Nanobody variants against the MazF toxin

The target is MazF (transcriptional modulator of MazE/toxin).

Target sequence: MKLQKGDVVLCQVPMPSSQFQQFKLRPAVIVSANDINQILDDVMVVPCTSNRNRSFTIRQYLITGNEISIAGIRVESVVRCESILTLNKSMIIRKLGYLSPPAITQVNECLKIALSL

Starting nanobody sequence: QVQLVESGGGMVQPGGSLRLSCAASGFTFSTVAMSWVRRAPGKGPEWVSTIEASDSDTDYADSVKGRFTISRDNAKNTLYLQMNSLKPEDTALYYCAKIVYRDGEYYSYWGQGTQVTVSS

The two are predicted to dock like this:
Amino acid sequence: MKLQKGDVVLCQVPMPSSQFQQFKLRPAVIVSANDINQILDDVMVVPCTSNRNRSFTIRQYLITGNEISIAGIRVESVVRCESILTLNKSMIIRKLGYLSPPAITQVNECLKIALSL
Amino acid sequence: QVQLVESGGGMVQPGGSLRLSCAASGFTFSTVAMSWVRRAPGKGPEWVSTIEASDSDTDYADSVKGRFTISRDNAKNTLYLQMNSLKPEDTALYYCAKIVYRDGEYYSYWGQGTQVTVSS
Repeated sequence: MKLQKGDVVLCQVPMPSSQFQQFKLRPAVIVSANDINQILDDVMVVPCTSNRNRSFTIRQYLITGNEISIAGIRVESVVRCESILTLNKSMIIRKLGYLSPPAITQVNECLKIALSL
Repeated sequence: QVQLVESGGGMVQPGGSLRLSCAASGFTFSTVAMSWVRRAPGKGPEWVSTIEASDSDTDYADSVKGRFTISRDNAKNTLYLQMNSLKPEDTALYYCAKIVYRDGEYYSYWGQGTQVTVSS
């Protein structure tokens, strides 16, 4: 699977379950640089959540409108840029879609704010 | 009741071939994306390949691309993995997995696995 910054992927969350044959998966946006994505076994991701009962902050980007289908997700989802994770590529099960260039620009701004850059 | 039963594993020499099968029941197989995942001794799960339901769109981990071929037979509710040019690092327990979206969440369901051992 070729992974690029702005790709929306479905990844396995390593958590115990009482049902050994069932594992929860989570959409996430690849935010690591493409040269890193080619070299390392890991990528940096930001998970997406459809739970919108939080206050929306400037560190967060909402995937909405036409971006939903382009990203390959089912409903409006929040990219929480303060929740950056390092993930081994082997935990990525499927590529769902990608963010448009304007959406990537917005996520970059949210990441700068989250990291005080 | 969802059941996924893997078979076709075994012992082979490096450079050899195996064909894995996964018999699926308890759901409409033809509408579900399917994956192979493997677990080597002492390691966590590693995604191998995914095939989409509707148009035979396939994807592979870089470590197996060009050597492994995923396919499906929707009339027989069976998923396949053709493994060629096998290497010792392909030694693992291989699981087929179905991916579903349910109640706003994504899940994968795995079978019991079939062992593949590649050694001289």

All structures and outcomes here are computed predictions, not experimental measurements.

The first variant puts Y107P, S108R and Y109L into CDR3 of the starting nanobody, our initial template. Y107 rests on target Q22 and K24, S108 pairs its backbone with target F23 and touches L25, and Y109 hydrogen-bonds to target Q22. According to the prediction, the mutations make the binder far worse at holding the target. No reliable pose emerges, though proline could distort the paired backbone and arginine could crowd it.

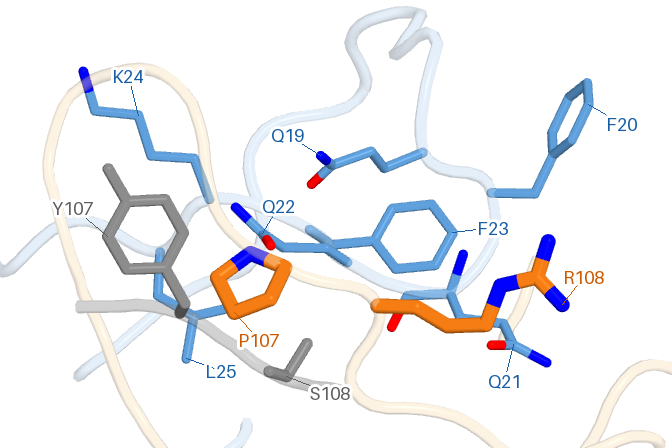
S108R and Y107P laid onto the earlier pose near target Q22 to L25, with old side chains gray, new ones orange and target residues blue. The close-ups each come from a single predicted structure, whose polar contacts are dashed; a bond that most other predictions lack is treated as absent in the text.

E52D shortens the CDR2 glutamate that forms a salt bridge with target R94, while S108D changes the serine lying against target L25. With both introduced, the predicted complex is much weaker. Its geometry is uncertain, but a shorter acid may miss the arginine, and a charge beside leucine is probably costly.

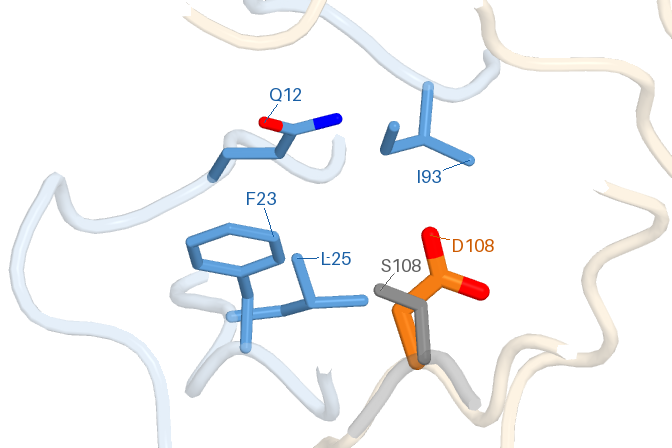
S108D with target Q12, F23, L25 and I93.

E52Y alone replaces that same partner of target R94. This variant is likely to bind far less avidly than the template. It cannot be placed with confidence; presumably a bulky, neutral ring is no substitute for the charge pair.

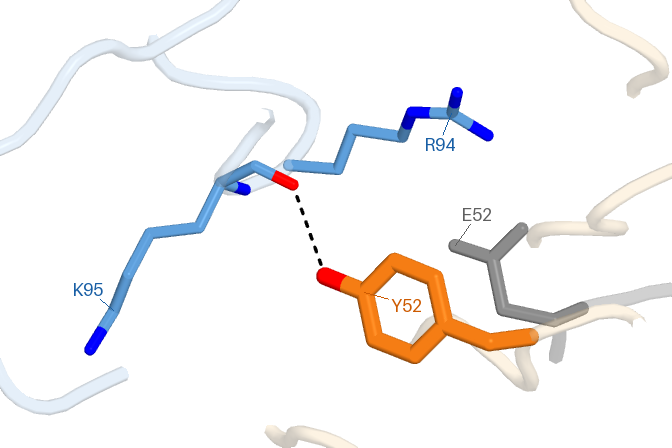
E52Y with target R94 and K95.

E105D trims the CDR3 glutamate that lies along target K24 and pairs with its charge. The prediction is a poorer hold on the target. There is no dependable structure, but since the charge is kept, reach is probably what matters.

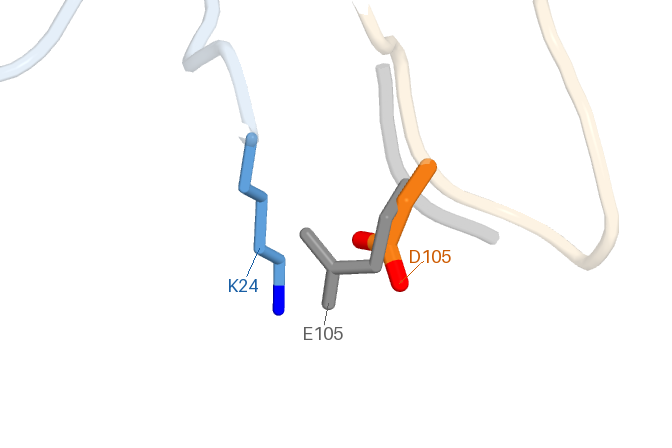
E105D with target K24.

A53P and D55P change CDR2 residues with no steady target contact, and S108A changes the serine beside target F23 and L25. When they are introduced, the modelled complex is tighter, and this becomes the template. A108 keeps the serine's contacts and neither proline gains any, so contacts do not explain the improvement. The prolines may stiffen CDR2.

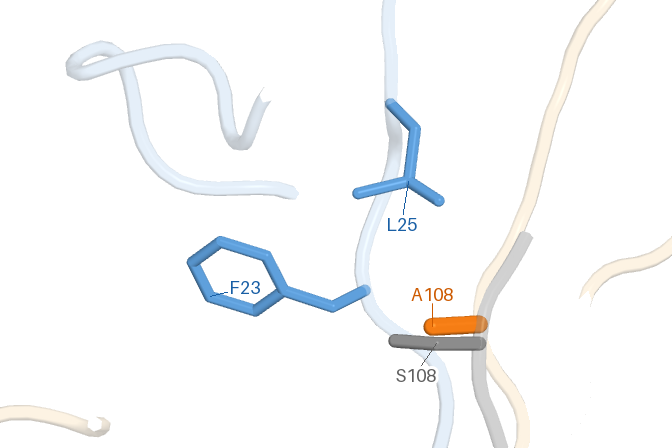
S108A with target F23 and L25.

E52N, R102E and A108S alter, respectively, the salt bridge partner of target R94, an arginine hydrogen-bonded to target Q22, and the alanine against target L25. The variant is expected to bind much less avidly than the template. No trustworthy pose results. Losing the charge at binder position 52 is a plausible cause, although this variant cannot separate the three mutations.

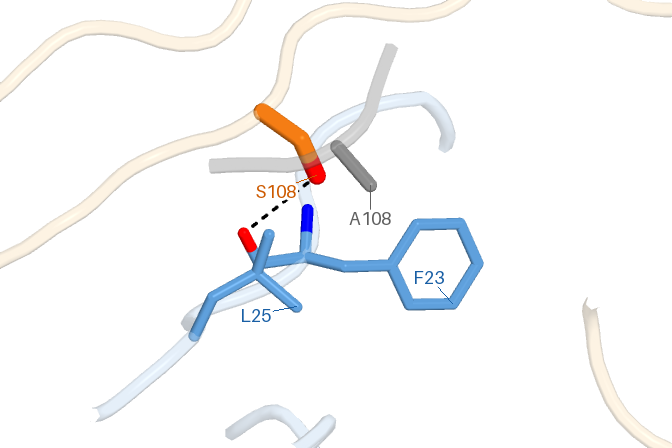
A108S with target F23 and L25.

A108S by itself restores serine where alanine pairs with the backbone of target F23 and touches L25. According to the prediction, the binder holds the target better, and this is the new template. The contacts are unchanged and leave the preference unexplained. Only the two prolines now differ from the start, so as a pair they account for the gain so far.

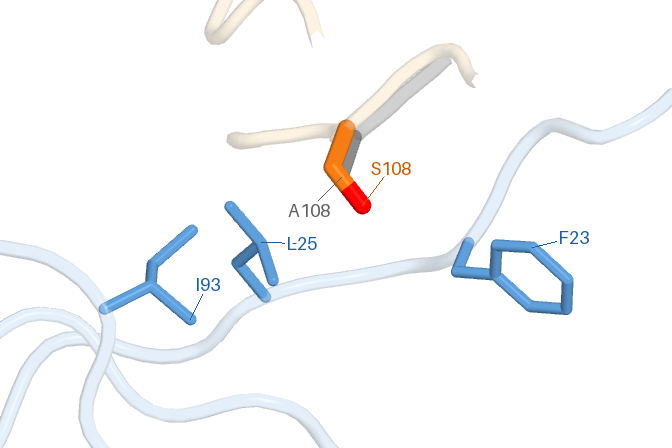
A108S with target F23, L25 and I93.

R102D replaces the arginine bonded to target Q22, and S108A again changes the serine beside target L25. Together they give a weaker computed complex. D102 has no steady contact, although A108 adds packing against target F23, as does binder W110 against target Q21. Alanine has already compared poorly with serine here, so the lost hydrogen bond need not be the cause.

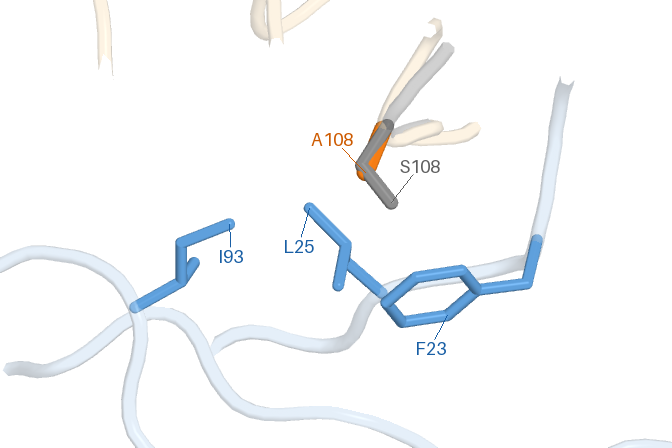
S108A with target F23, L25 and I93.

E52D and S108Y shorten the partner of target R94 and enlarge the serine next to target F23 and L25. This variant is likely to bind far less avidly than the template. With no settled pose to inspect, a stretched salt bridge and a ring crowding the backbone pairing are both reasonable guesses.

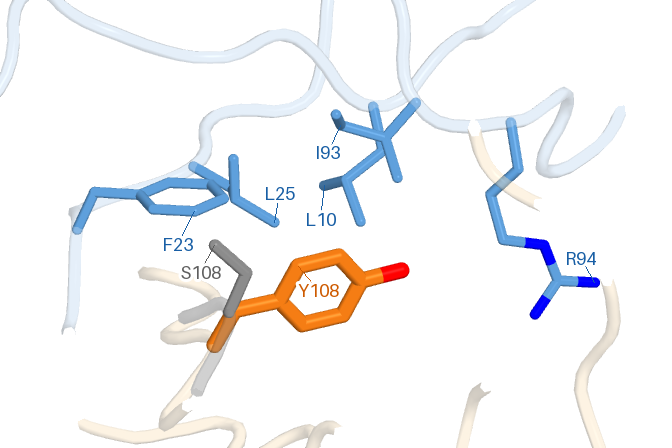
S108Y with target L10, F23, L25, I93 and R94.

T50V, E105D and S108K come together. T50 hydrogen-bonds to the backbone of target I93, E105 pairs with target K24, and S108 sits against target L25. The binder is predicted to be far worse at holding the target, and its placement is unclear. Valine lacks the bonding hydroxyl, E105D is unfavorable alone, and lysine brings charge to a hydrophobic spot, so all three may contribute.

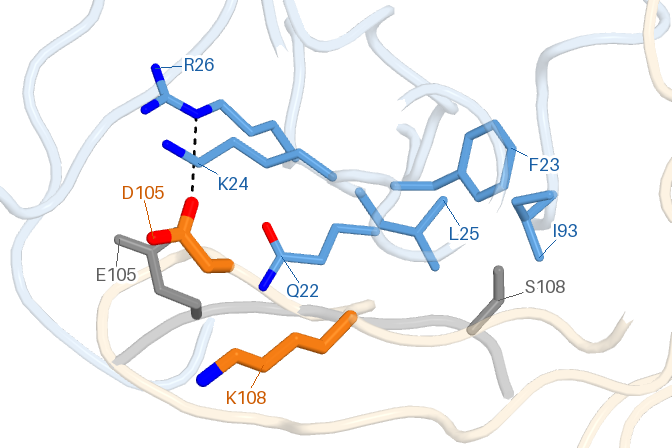
E105D and S108K with target residues including F23, K24, L25 and I93.

S35D changes a CDR1 serine that grazes target I93, Y107V a ring lying on target Q22 and K24, and Y109Q a ring that in this template only brushes target Q21 and Q22. With these in place, the modelled complex is much weaker. V107 and Q109 both touch target Q22, and binder I99 and Y106 gain contacts. D35 forms a salt bridge with target R94, but binder E52 loses its own, T50 loses its bond to target I93, and W47 leaves target I92. The new acid may compete for the arginine and unsettle the surrounding patch.

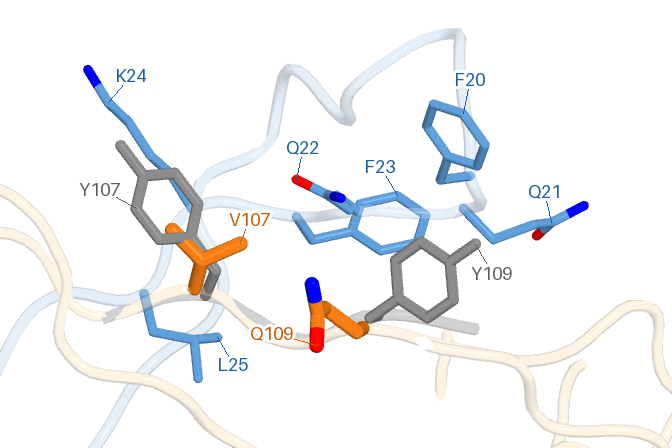
Y107V and Y109Q with target F20 through L25.

Y106D and Y109L replace a tyrosine nestled against target L10, L25 and P27 and one skimming target Q21 and Q22. The variant is expected to bind less avidly than the template. L109 remains marginal. D106 keeps the backbone bond to target L25 and gains a salt bridge with target R74, but gives up L10 and P27. An exposed charge pair probably cannot repay the lost aromatic packing.

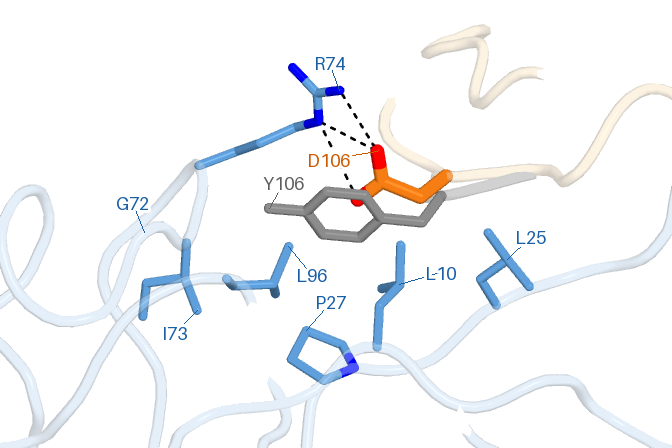
Y106D with target residues including L10, L25, P27 and R74.

V32A shrinks a CDR1 residue with no lasting target contact. By the prediction, the binder is no better or worse at holding the target, and the template stays. A32 makes no steady contact either, which likely explains the indifference.

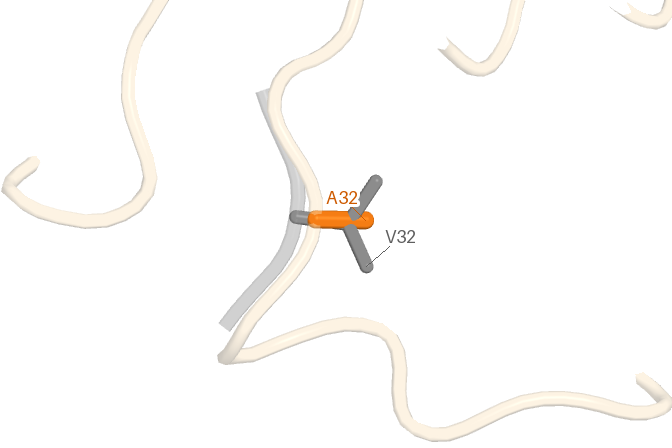
V32A, with no target residue close enough to draw.

V100S changes a CDR3 valine with no consistent target contact, and R102E reverses the charge of the arginine bonded to target Q22. When both are introduced, the predicted complex is tighter, and they join the template. S100 stays off the target and E102 only grazes Q22, so no new contact explains this. Serine may suit an exposed site, or added negative charge may complement a target face bearing K24, R74 and R94. The result also points to E52N as the main problem in the earlier variant containing R102E.

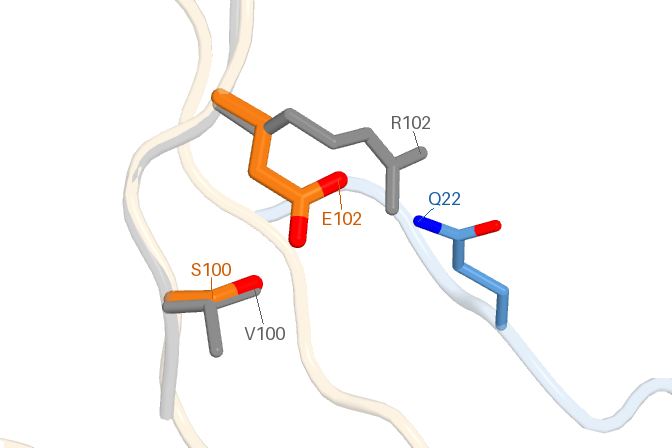
R102E and V100S with target Q22.

I99V shortens a residue resting on target I93 and R94, and Y107W enlarges the ring over target Q22 and K24. This variant is likely to bind about as well as the template, and is not carried forward. V99 keeps only target I93, while W107 adds target F23 and binder Y106 picks up target R74. Small gains and losses may cancel.

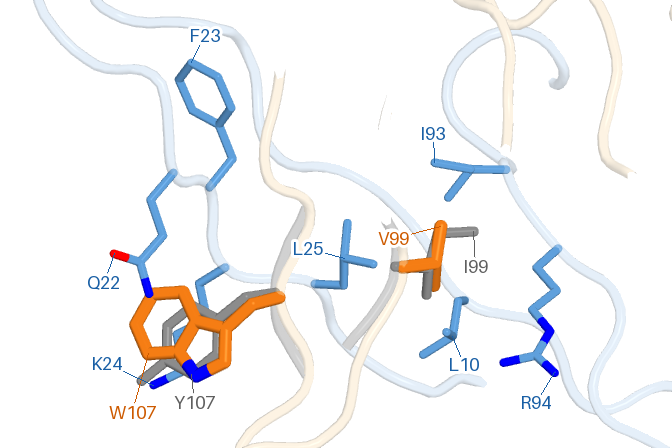
Y107W and I99V with target residues including Q22, F23, K24, I93 and R94.

I99F, Y101F and Y107D change the binder's contacts with three target patches: I93 and R94, R74, and Q22 and K24, respectively. The prediction is a far poorer hold on the target, with no convincing pose. Phenylalanine may be too large at position 99, and aspartate offers little packing surface at 107, but no effect is isolated.

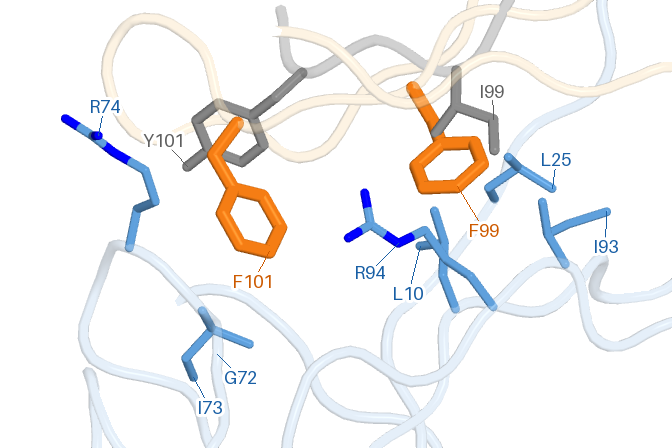
I99F and Y101F with target residues including L25, R74, I93 and R94.

S108L alone replaces the serine that pairs with target F23 and touches L25. With leucine there, the computed complex is weaker. L108 retains both contacts and even reaches target I93, so more contact is not automatically better. Bulk may strain the close approach of the backbones, consistent with the other large residues tried here.

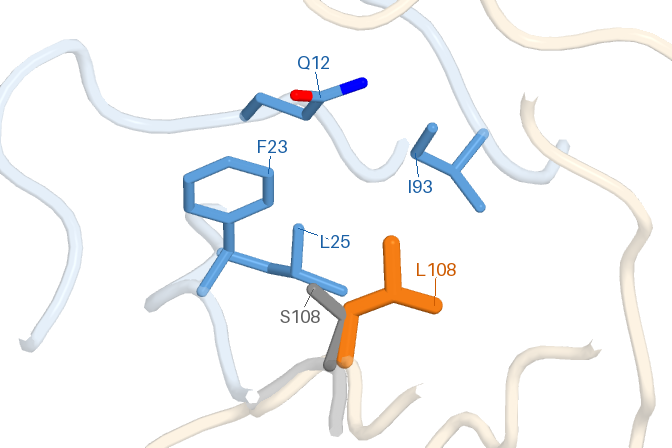
S108L with target Q12, F23, L25 and I93.

Y109N removes a ring that, in the current template, lies on target Q21 and Q22 and hydrogen-bonds to Q21. The variant is expected to bind far less avidly than the template. N109 has no steady contact and the nanobody docks differently, suggesting that the tyrosine helps set its orientation.

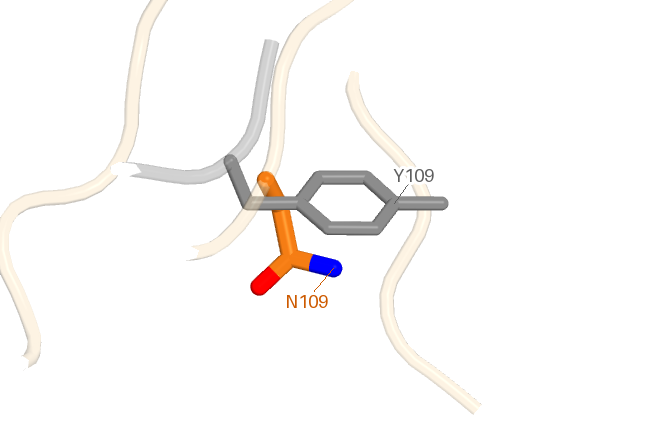
Y109N with the old binder laid onto the new pose, and no target residue close enough to draw.

A33T enlarges a CDR1 alanine that touches target R94. According to the prediction, the binder holds the target less well. T33 keeps that contact and adds a hydrogen bond, but binder I99 shifts from target R94 to L25. The branched side chain may disturb the packing around the arginine.

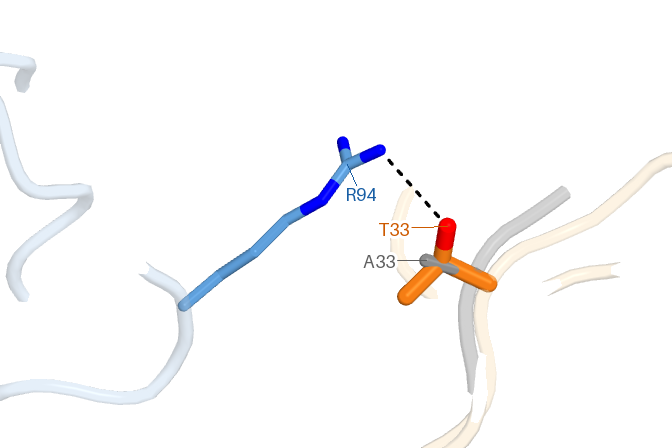
A33T with target R94.

The best design overall carries A53P, D55P, V100S and R102E. It is predicted to bind far better than the start, with moderate confidence in the modelled interface.

Final sequence: QVQLVESGGGMVQPGGSLRLSCAASGFTFSTVAMSWVRRAPGKGPEWVSTIEPSPSDTDYADSVKGRFTISRDNAKNTLYLQMNSLKPEDTALYYCAKISYEDGEYYSYWGQGTQVTVSS

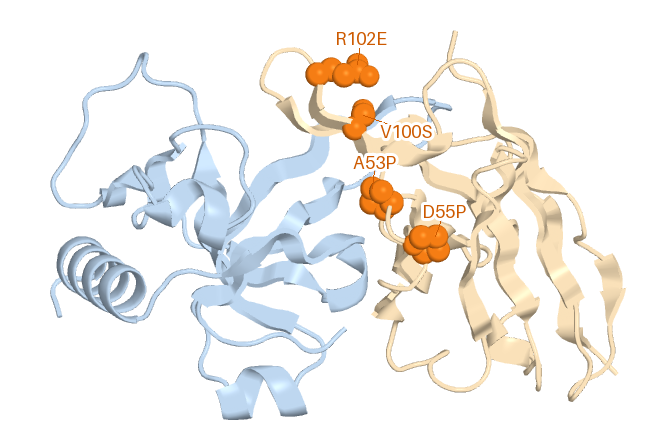
The final complex, with the target pale blue, the binder pale orange and side chains that differ from the start as orange spheres.

The predictions favor a binder whose Y106, S108 and W110 pair backbones with target L25, F23 and Q21. Along that stretch they prefer a full-length glutamate at 105 for target K24, tyrosine at 106 for the hydrophobic patch, an aromatic ring at 107, a small serine at 108 and tyrosine at 109. A second patch pairs binder E52 with target R94, supported by a small A33, the T50 hydroxyl and a modest aliphatic residue at 99. Binder W47 and Y60, never varied, add backbone bonds to target S90 and M1.

The favored mutations lie outside these main contacts: prolines in CDR2 and the S100 and E102 pair in CDR3. The predictions argue against shortening either bridging glutamate, putting bulk or charge at binder position 108, removing the contacting rings, or gaining a new polar bond at the expense of existing packing.